# A nanobody against a UPF0033 domain protein

A surface that mixes acidic side chains, nonpolar patches and exposed backbone poses a chemical problem: a binder must cover the greasy parts while replacing the hydrogen bonds that polar groups make with water. Here that surface belongs to a UPF0033 domain-containing protein from Oceanospirillales. All structures and binding effects are computed and would need confirming by experiment.

Target sequence: MGANVSDLTRQEFTLQLDLKGLSCPLPLLKMKLALKKLEPGQIIYVETSDSGSWQDFHKFTTITDNELISAQECDSSYQFVIKKGS

Starting nanobody: QVQLQESGGGLVQAGGSLRVSCAASGRSFRFYIMAWFRQAPGKEREFLAAMGILGSTQYGDSVRGRFTISRDYAKNSVDLQLDGLRPEDTAVYYCAAVRPLGARAGYDEFDYWGQGTQVTVSS

Folding the sequences together gives this model.
Amino acid sequence: MGANVSDLTRQEFTLQLDLKGLSCPLPLLKMKLALKKLEPGQIIYVETSDSGSWQDFHKFTTITDNELISAQECDSSYQFVIKKGS
Amino acid sequence: QVQLQESGGGLVQAGGSLRVSCAASGRSFRFYIMAWFRQAPGKEREFLAAMGILGSTQYGDSVRGRFTISRDYAKNSVDLQLDGLRPEDTAVYYCAAVRPLGARAGYDEFDYWGQGTQVTVSS
């Protein structure tokens, strides 16, 4: 094998959330609960599939201190990288 | 789904350099962990380099300092710069991809693989 992909993801993200298959409002609620566990500056990776989550996650990060570092829509799912704010 | 296609392989003299490229098609590769492997005939596949979504890198011990992985987000590609090439670097070079949620402790497997590009280093 040789590759340590798990170490790479742990270097980059404090948590990884698979929220595919969940309908609004569950993806937003679960993401917010996960952020409460993080210290400022820590980064979370999240995947969702409900189309409502795209707008919800963008709105949430716009109105709070949490930073949306990157977001993508791909293969009928959505991917987010979010940095915990103060 | 992502599809991967390697290019840039060829014949090079010992001490020379090559750049191999891995083009990703179908969907954006930005949210994939990307890696390079190689395999010579009769040998096990060897890890060379990997890059995470935020740019963190890993290198195999045998190639550290000689090979450099990079991404070109505009071209949707990941490249491996091969410097200081030796005859023992002769192999088929493969690109691979996995999403972060596809990685598990103790079960690091890549879901998507290219067909490979041949690198041959003559003495």

Numbering is sequential along each chain, not by an antibody scheme. Every edit is to the binder, and each candidate is built on and compared with the current lead, initially the starting nanobody.

## Candidate 1: positions 54 and 100

Bearing L to Y at position 54 and P to E at position 100, the binder is predicted to bind far less strongly. In the lead, CDR2's L54 rests against target E12, F13 and I43, and CDR3's P100 against target T9, F13 and Y45. The candidate has no reliable pose. Added bulk or a buried charge could be responsible.

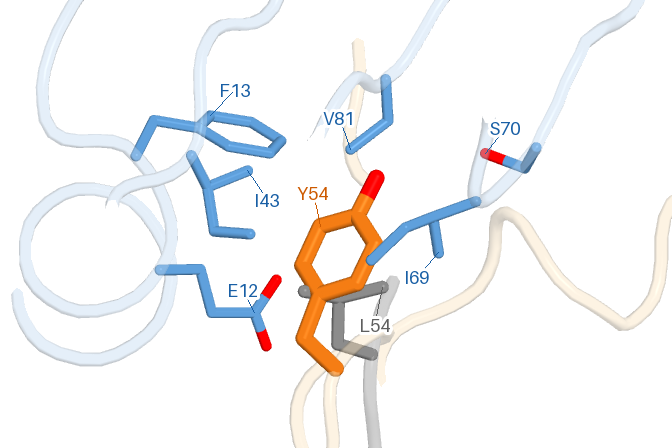
L to Y at position 54 near target E12, F13 and I43, with the old side chain gray, the new one orange and target residues blue. Here and below, any dashes link polar atoms that lie close in one sampled model; the text goes by what most predictions agree on, which may be fewer bonds.

## Candidate 2: positions 52 and 100

G to Y at position 52 with P to W at position 100 is predicted to be strongly detrimental. CDR2's G52 only grazes target L8 and E12. No dependable complex emerges, perhaps because two large rings replace compact residues.

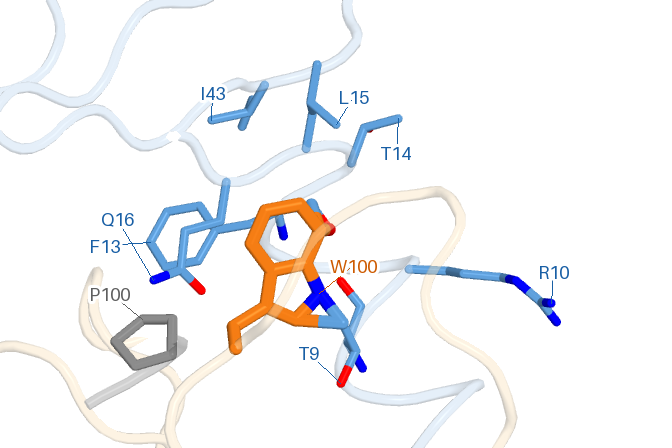
P to W at position 100, near target T9, F13 and Q16.

## Candidate 3: positions 103 and 108

Following A to M at position 103 and D to S at position 108, the modelled complex shows essentially unchanged binding. In CDR3, methionine touches target V5 just as alanine does, while serine gives up only glancing contacts with target A3 and S6.

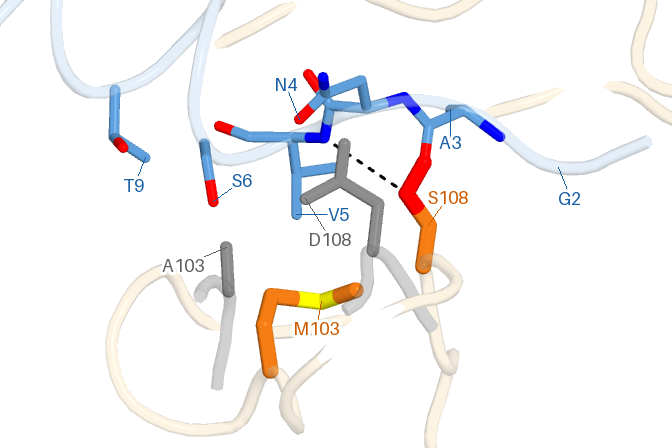
A to M at position 103 and D to S at position 108, near target A3, V5 and S6.

## Candidate 4: positions 55 and 100

The pair G to N at position 55 and P to L at position 100 seems to hurt predicted binding. CDR2's N55 retains the backbone hydrogen bond to target E12, and binder L100 keeps proline's partners while adding target Q16. However, binder R99 now lies near the like-charged target K20. Glycine and proline may also help shape their loops.

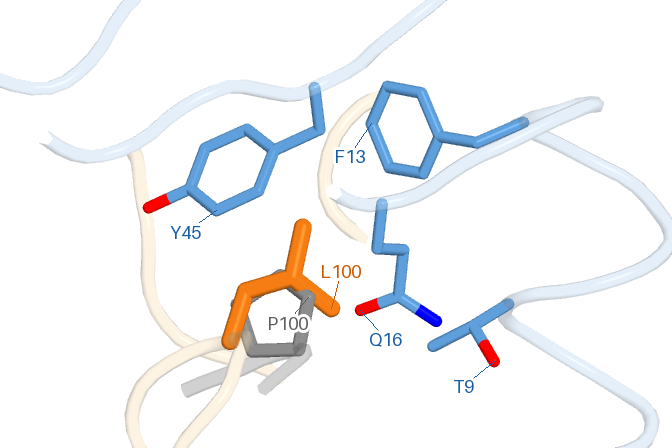
P to L at position 100, near target T9, F13, Q16 and Y45.

## Candidate 5: position 105

For A to L at position 105, the computed outcome is flat. This CDR3 alanine merely brushes target S6, and leucine finds no lasting partner. Binder R104 loses its backbone hydrogen bond to target S6 at no evident cost.

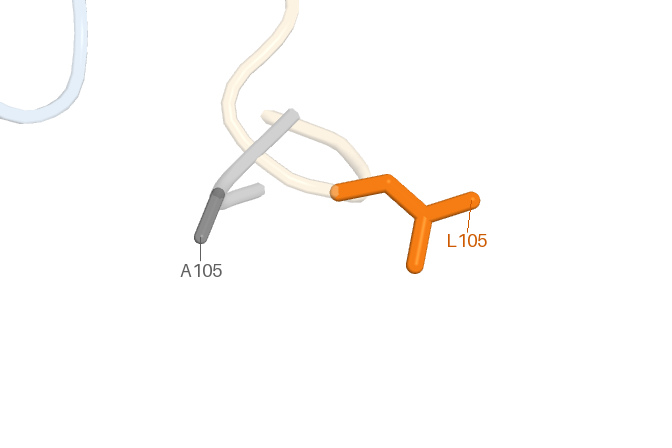
A to L at position 105, with the old binder laid onto the new pose and no target residue close enough to draw.

## Candidate 6: positions 27 and 103

Predicted binding under R to F at position 27 and A to F at position 103 is impaired. CDR1's R27 lies against target C74 and binder A103 against target V5, whereas both phenylalanines only skim the target. Binder R99 also loses its salt bridge to target D75. The rings seem to add bulk without finding a seat.

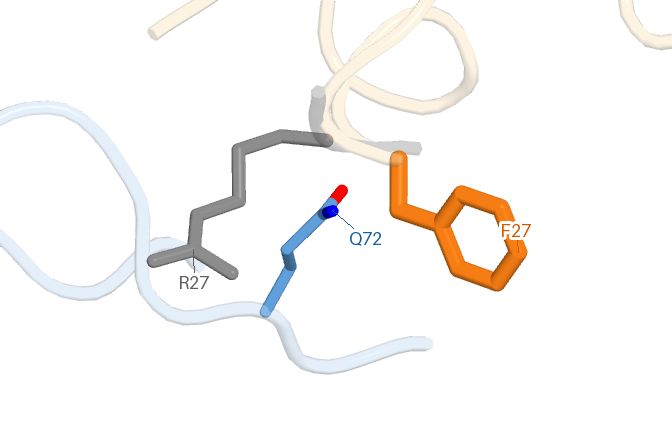
R to F at position 27 near target Q72, with the old binder laid onto the new pose.

## Candidate 7: positions 99 and 101

With R to E at position 99 and L to R at position 101, the binder is expected to bind much more weakly. In the lead's CDR3, R99 forms salt bridges with target E47 and D75, and L101 covers target Q16, D18, Y45 and E47. No trustworthy pose remains. Glutamate facing two acids plausibly causes repulsion, though the arginine may contribute too.

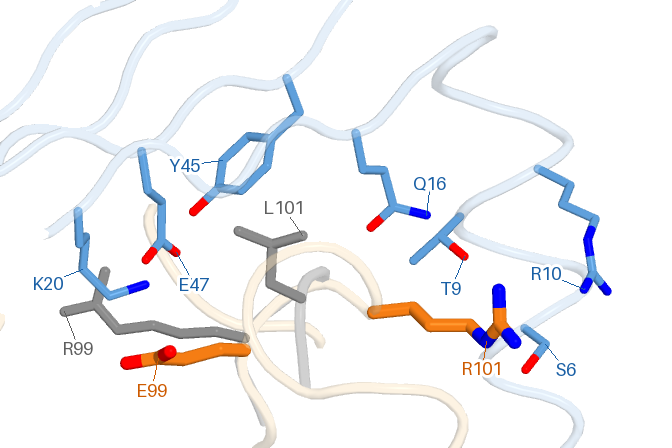
R to E at position 99 and L to R at position 101, laid onto the earlier pose near target Q16, Y45 and E47.

## Candidate 8: position 56

As far as predicted binding goes, S to N at position 56 is neutral. This CDR2 residue loses its side-chain hydrogen bond to target E12 but still touches it and bonds through the backbone, so the serine hydroxyl appears dispensable.

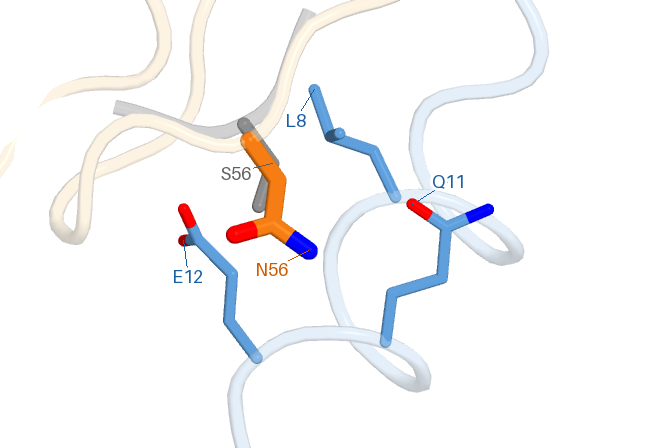
S to N at position 56, near target L8, Q11 and E12.

## Candidate 9: position 31

Following F to L at position 31, the complex shows improved predicted binding. CDR1's F31 spreads across target Y45, S70, A71, Q72, Q79 and V81. Leucine covers less, mainly target A71, Q72 and Q79, but adds a backbone hydrogen bond to Q79. Binder S28 gains a hydrogen bond to target Q72, binder Y112 gains one to target D75, and binder I53 reaches target Y45. The smaller side chain probably lets the loops settle closer. This becomes the current lead.

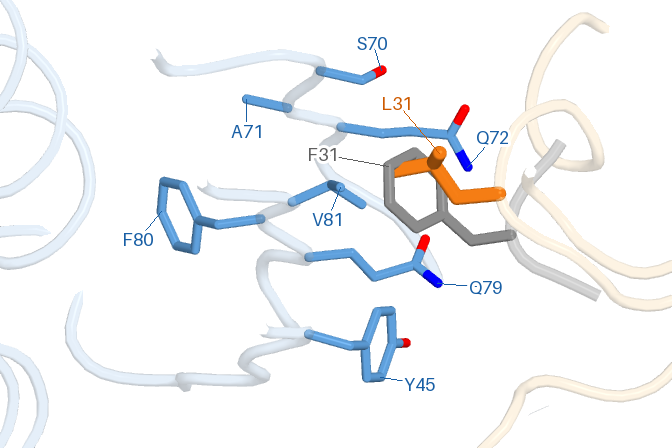
F to L at position 31, near target A71, Q72 and Q79.

## Candidate 10: position 28

S to D at position 28 appears to hurt computed binding. CDR1's S28 makes a backbone hydrogen bond to target Q72 and touches target C74. Aspartate loses both, and binder L31 loses its bond to target Q79. Despite new contacts elsewhere, the loop seems less well seated.

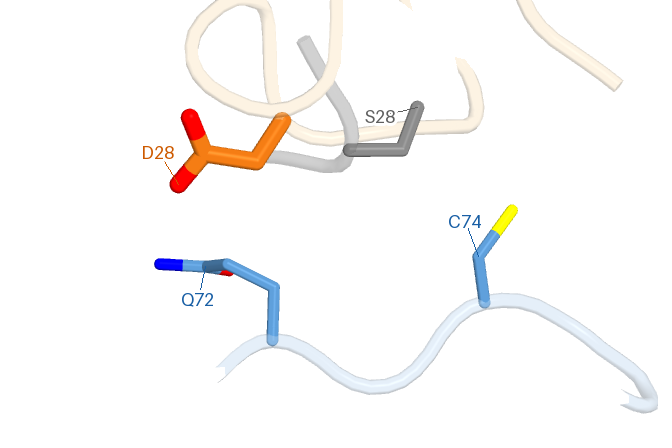
S to D at position 28, near target Q72 and C74.

## Candidate 11: positions 53 and 99

The computed outcome of I to V at position 53 with R to Q at position 99 is about level. CDR2's V53 keeps target E12 and F13 but misses Y45. Binder Q99 still touches target Q79, without the salt bridge to target E47, while binder P100 gains a backbone bond to target T9. Positive charge at 99 therefore seems optional here.

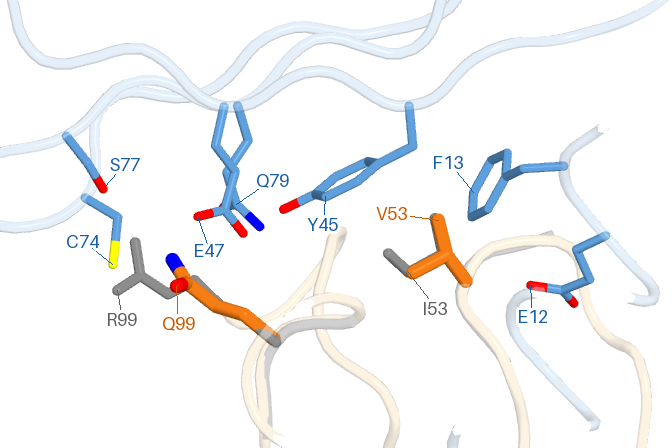
I to V at position 53 and R to Q at position 99, near target F13, Y45, E47 and Q79.

## Candidate 12: positions 28 and 55

Under S to Y at position 28 and G to A at position 55, modelled binding is impaired. Binder Y28 trades the backbone bond to target Q72 for a hydrogen bond to target D75, which binder Y112 stops bonding. Binder A55 still holds target E12. Both replacements of S28 lose the Q72 bond, suggesting it matters, although alanine may share the blame.

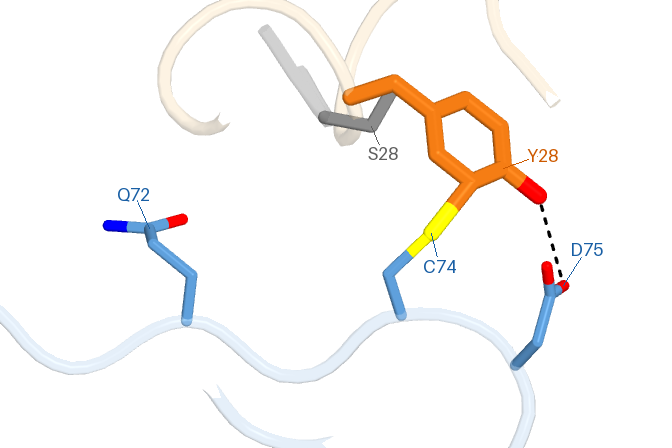
S to Y at position 28, near target Q72, C74 and D75.

## Candidate 13: positions 32 and 107

Bearing Y to K at position 32 and Y to M at position 107, the binder has about the same predicted affinity. CDR1's Y32 touches target C74 and hydrogen-bonds to D75. Lysine forms a salt bridge with D75 instead, a plausible substitute. CDR3's M107 abandons tyrosine's contacts with target G2, A3 and N4, with no net penalty for the pair.

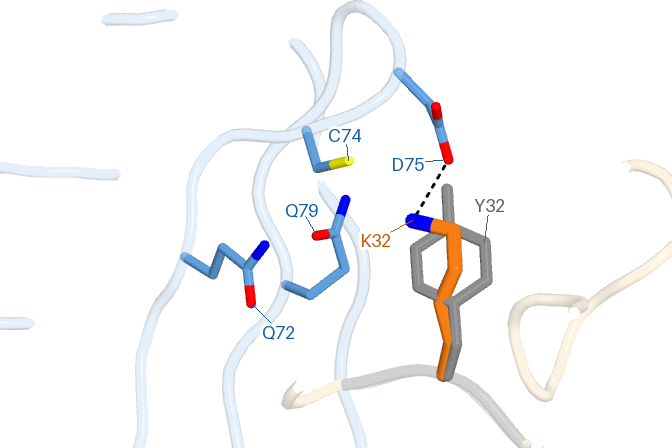
Y to K at position 32, near target C74 and D75.

## Candidate 14: positions 56 and 108

S to K at position 56 with D to Y at position 108 is predicted to be beneficial. Binder K56 keeps the backbone bond to target E12 and also lies along target Q11. Where binder D108 hardly reaches the target, Y108 pairs backbones with target A3, covers V5 and T9, and hydrogen-bonds to Q16. Framework F37 and R45 gain contacts with target A3 and M1, respectively. Firmer hold on the target's N-terminal segment may explain the gain, but neither edit is tested alone. Both carry forward in the new lead.

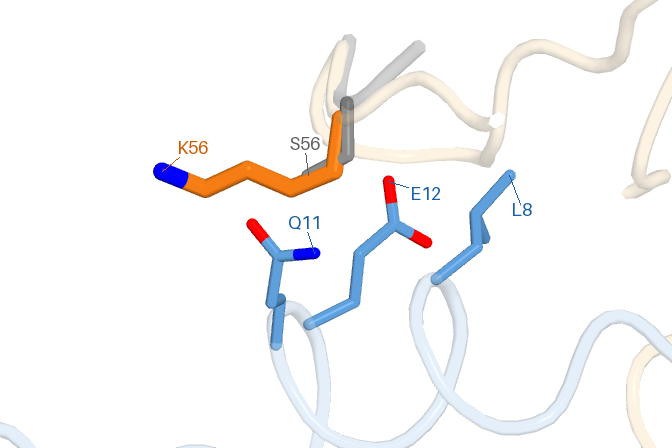
S to K at position 56, near target L8, Q11 and E12.

## Candidate 15: position 32

Following Y to A at position 32, the modelled complex shows impaired binding. Alanine loses tyrosine's contact with target C74 and its hydrogen bond to target D75. Since lysine is tolerated in candidate 13, this position seems to need a donor long enough to reach that acid.

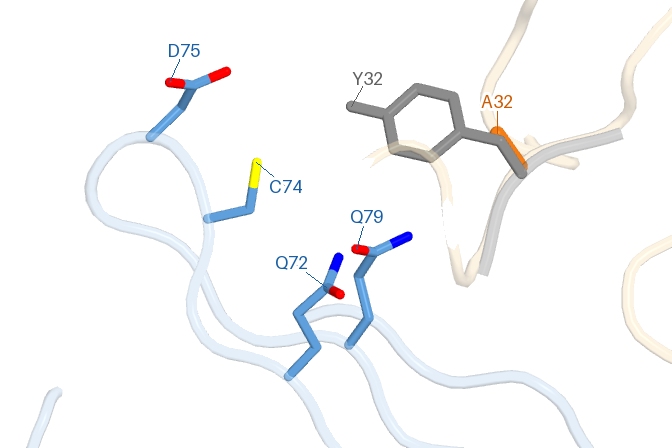
Y to A at position 32, near target C74 and D75.

## Candidate 16: positions 52 and 99

G to Y at position 52 with R to F at position 99 seems to hurt predicted binding badly, leaving no credible pose. Phenylalanine cannot reproduce binder R99's bonds to target E47, D75 and S77. Yet glutamine is tolerated there, and tyrosine at 52 also features in candidate 2, so crowding near target L8 and E12 is another suspect.

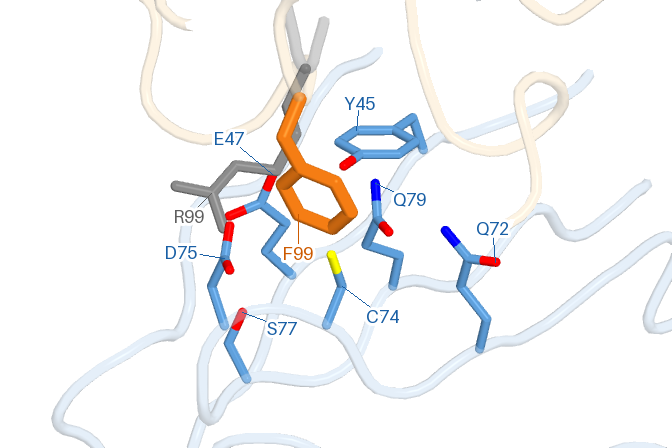
R to F at position 99, laid onto the earlier pose near target E47, D75 and S77.

## Candidate 17: positions 31 and 107

For L to F at position 31 with Y to G at position 107, the computed outcome is sharply negative. Binder F31 reaches target V81, but its backbone bond to target Q79 disappears, as does binder S28's to target Q72, reversing gains from candidate 9. Binder G107 forfeits tyrosine's contacts with target G2 and A3 and may loosen CDR3. Their shares cannot be separated.

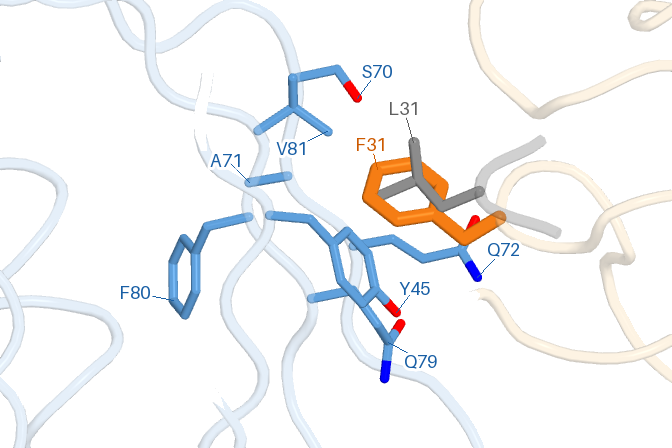
L to F at position 31, near target Q72, Q79 and V81.

## Candidate 18: position 106

Predicted binding under G to R at position 106 is severely impaired. CDR3's G106 pairs backbones with target V5, and arginine yields no convincing pose. Such a close approach probably leaves little room for a side chain, or needs a backbone shape that favors glycine.

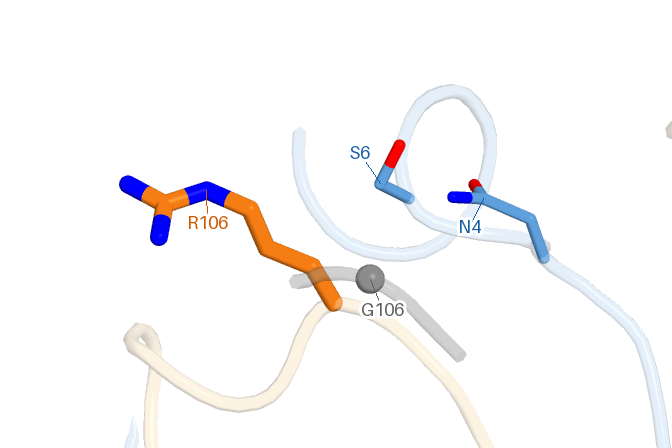
G to R at position 106, laid onto the earlier pose near target N4 and S6.

## The best design and what the target wants

Candidate 14 is best overall, carrying F to L at position 31, S to K at position 56 and D to Y at position 108. Its modelled interface is confident, and its predicted binding is far better than the starting nanobody's.

Final sequence: QVQLQESGGGLVQAGGSLRVSCAASGRSFRLYIMAWFRQAPGKEREFLAAMGILGKTQYGDSVRGRFTISRDYAKNSVDLQLDGLRPEDTAVYYCAAVRPLGARAGYYEFDYWGQGTQVTVSS

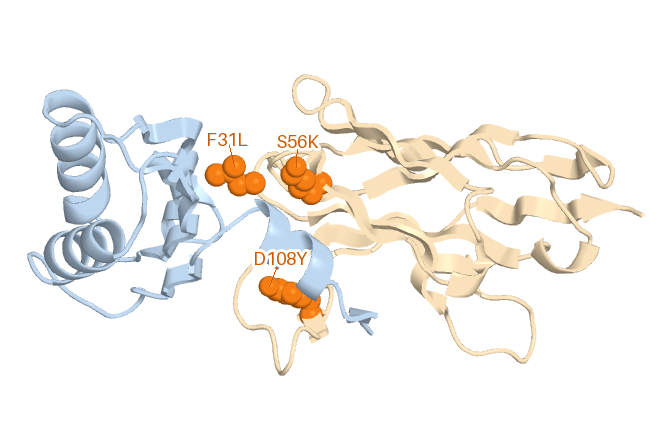
The final complex, with the target pale blue, the binder pale orange and side chains that differ from the start as orange spheres.

Along the target's M1 to V5 segment, the predictions favor close backbone pairing through binder G106, Y108 and F110, with glycine at 106 and tyrosine at 108 (tested alongside K56). Near target Q72 and Q79, they favor serine at binder position 28 and leucine over phenylalanine at 31. Target D75 suits a hydrogen-bond donor at binder position 32, whether tyrosine or lysine.

In the models, the CDR2 backbone from 53 to 56 holds target E12, while binder P100 and L101 cover the patch around target Y45. Arginine or glutamine suits binder position 99, beside target E47 and Q79.

The predictions argue against arginine at binder position 106, aspartate at 28 and alanine at 32. On the weaker evidence of paired edits, they also argue against replacing binder G52, G55 or P100, or placing an acid or aromatic ring at 99.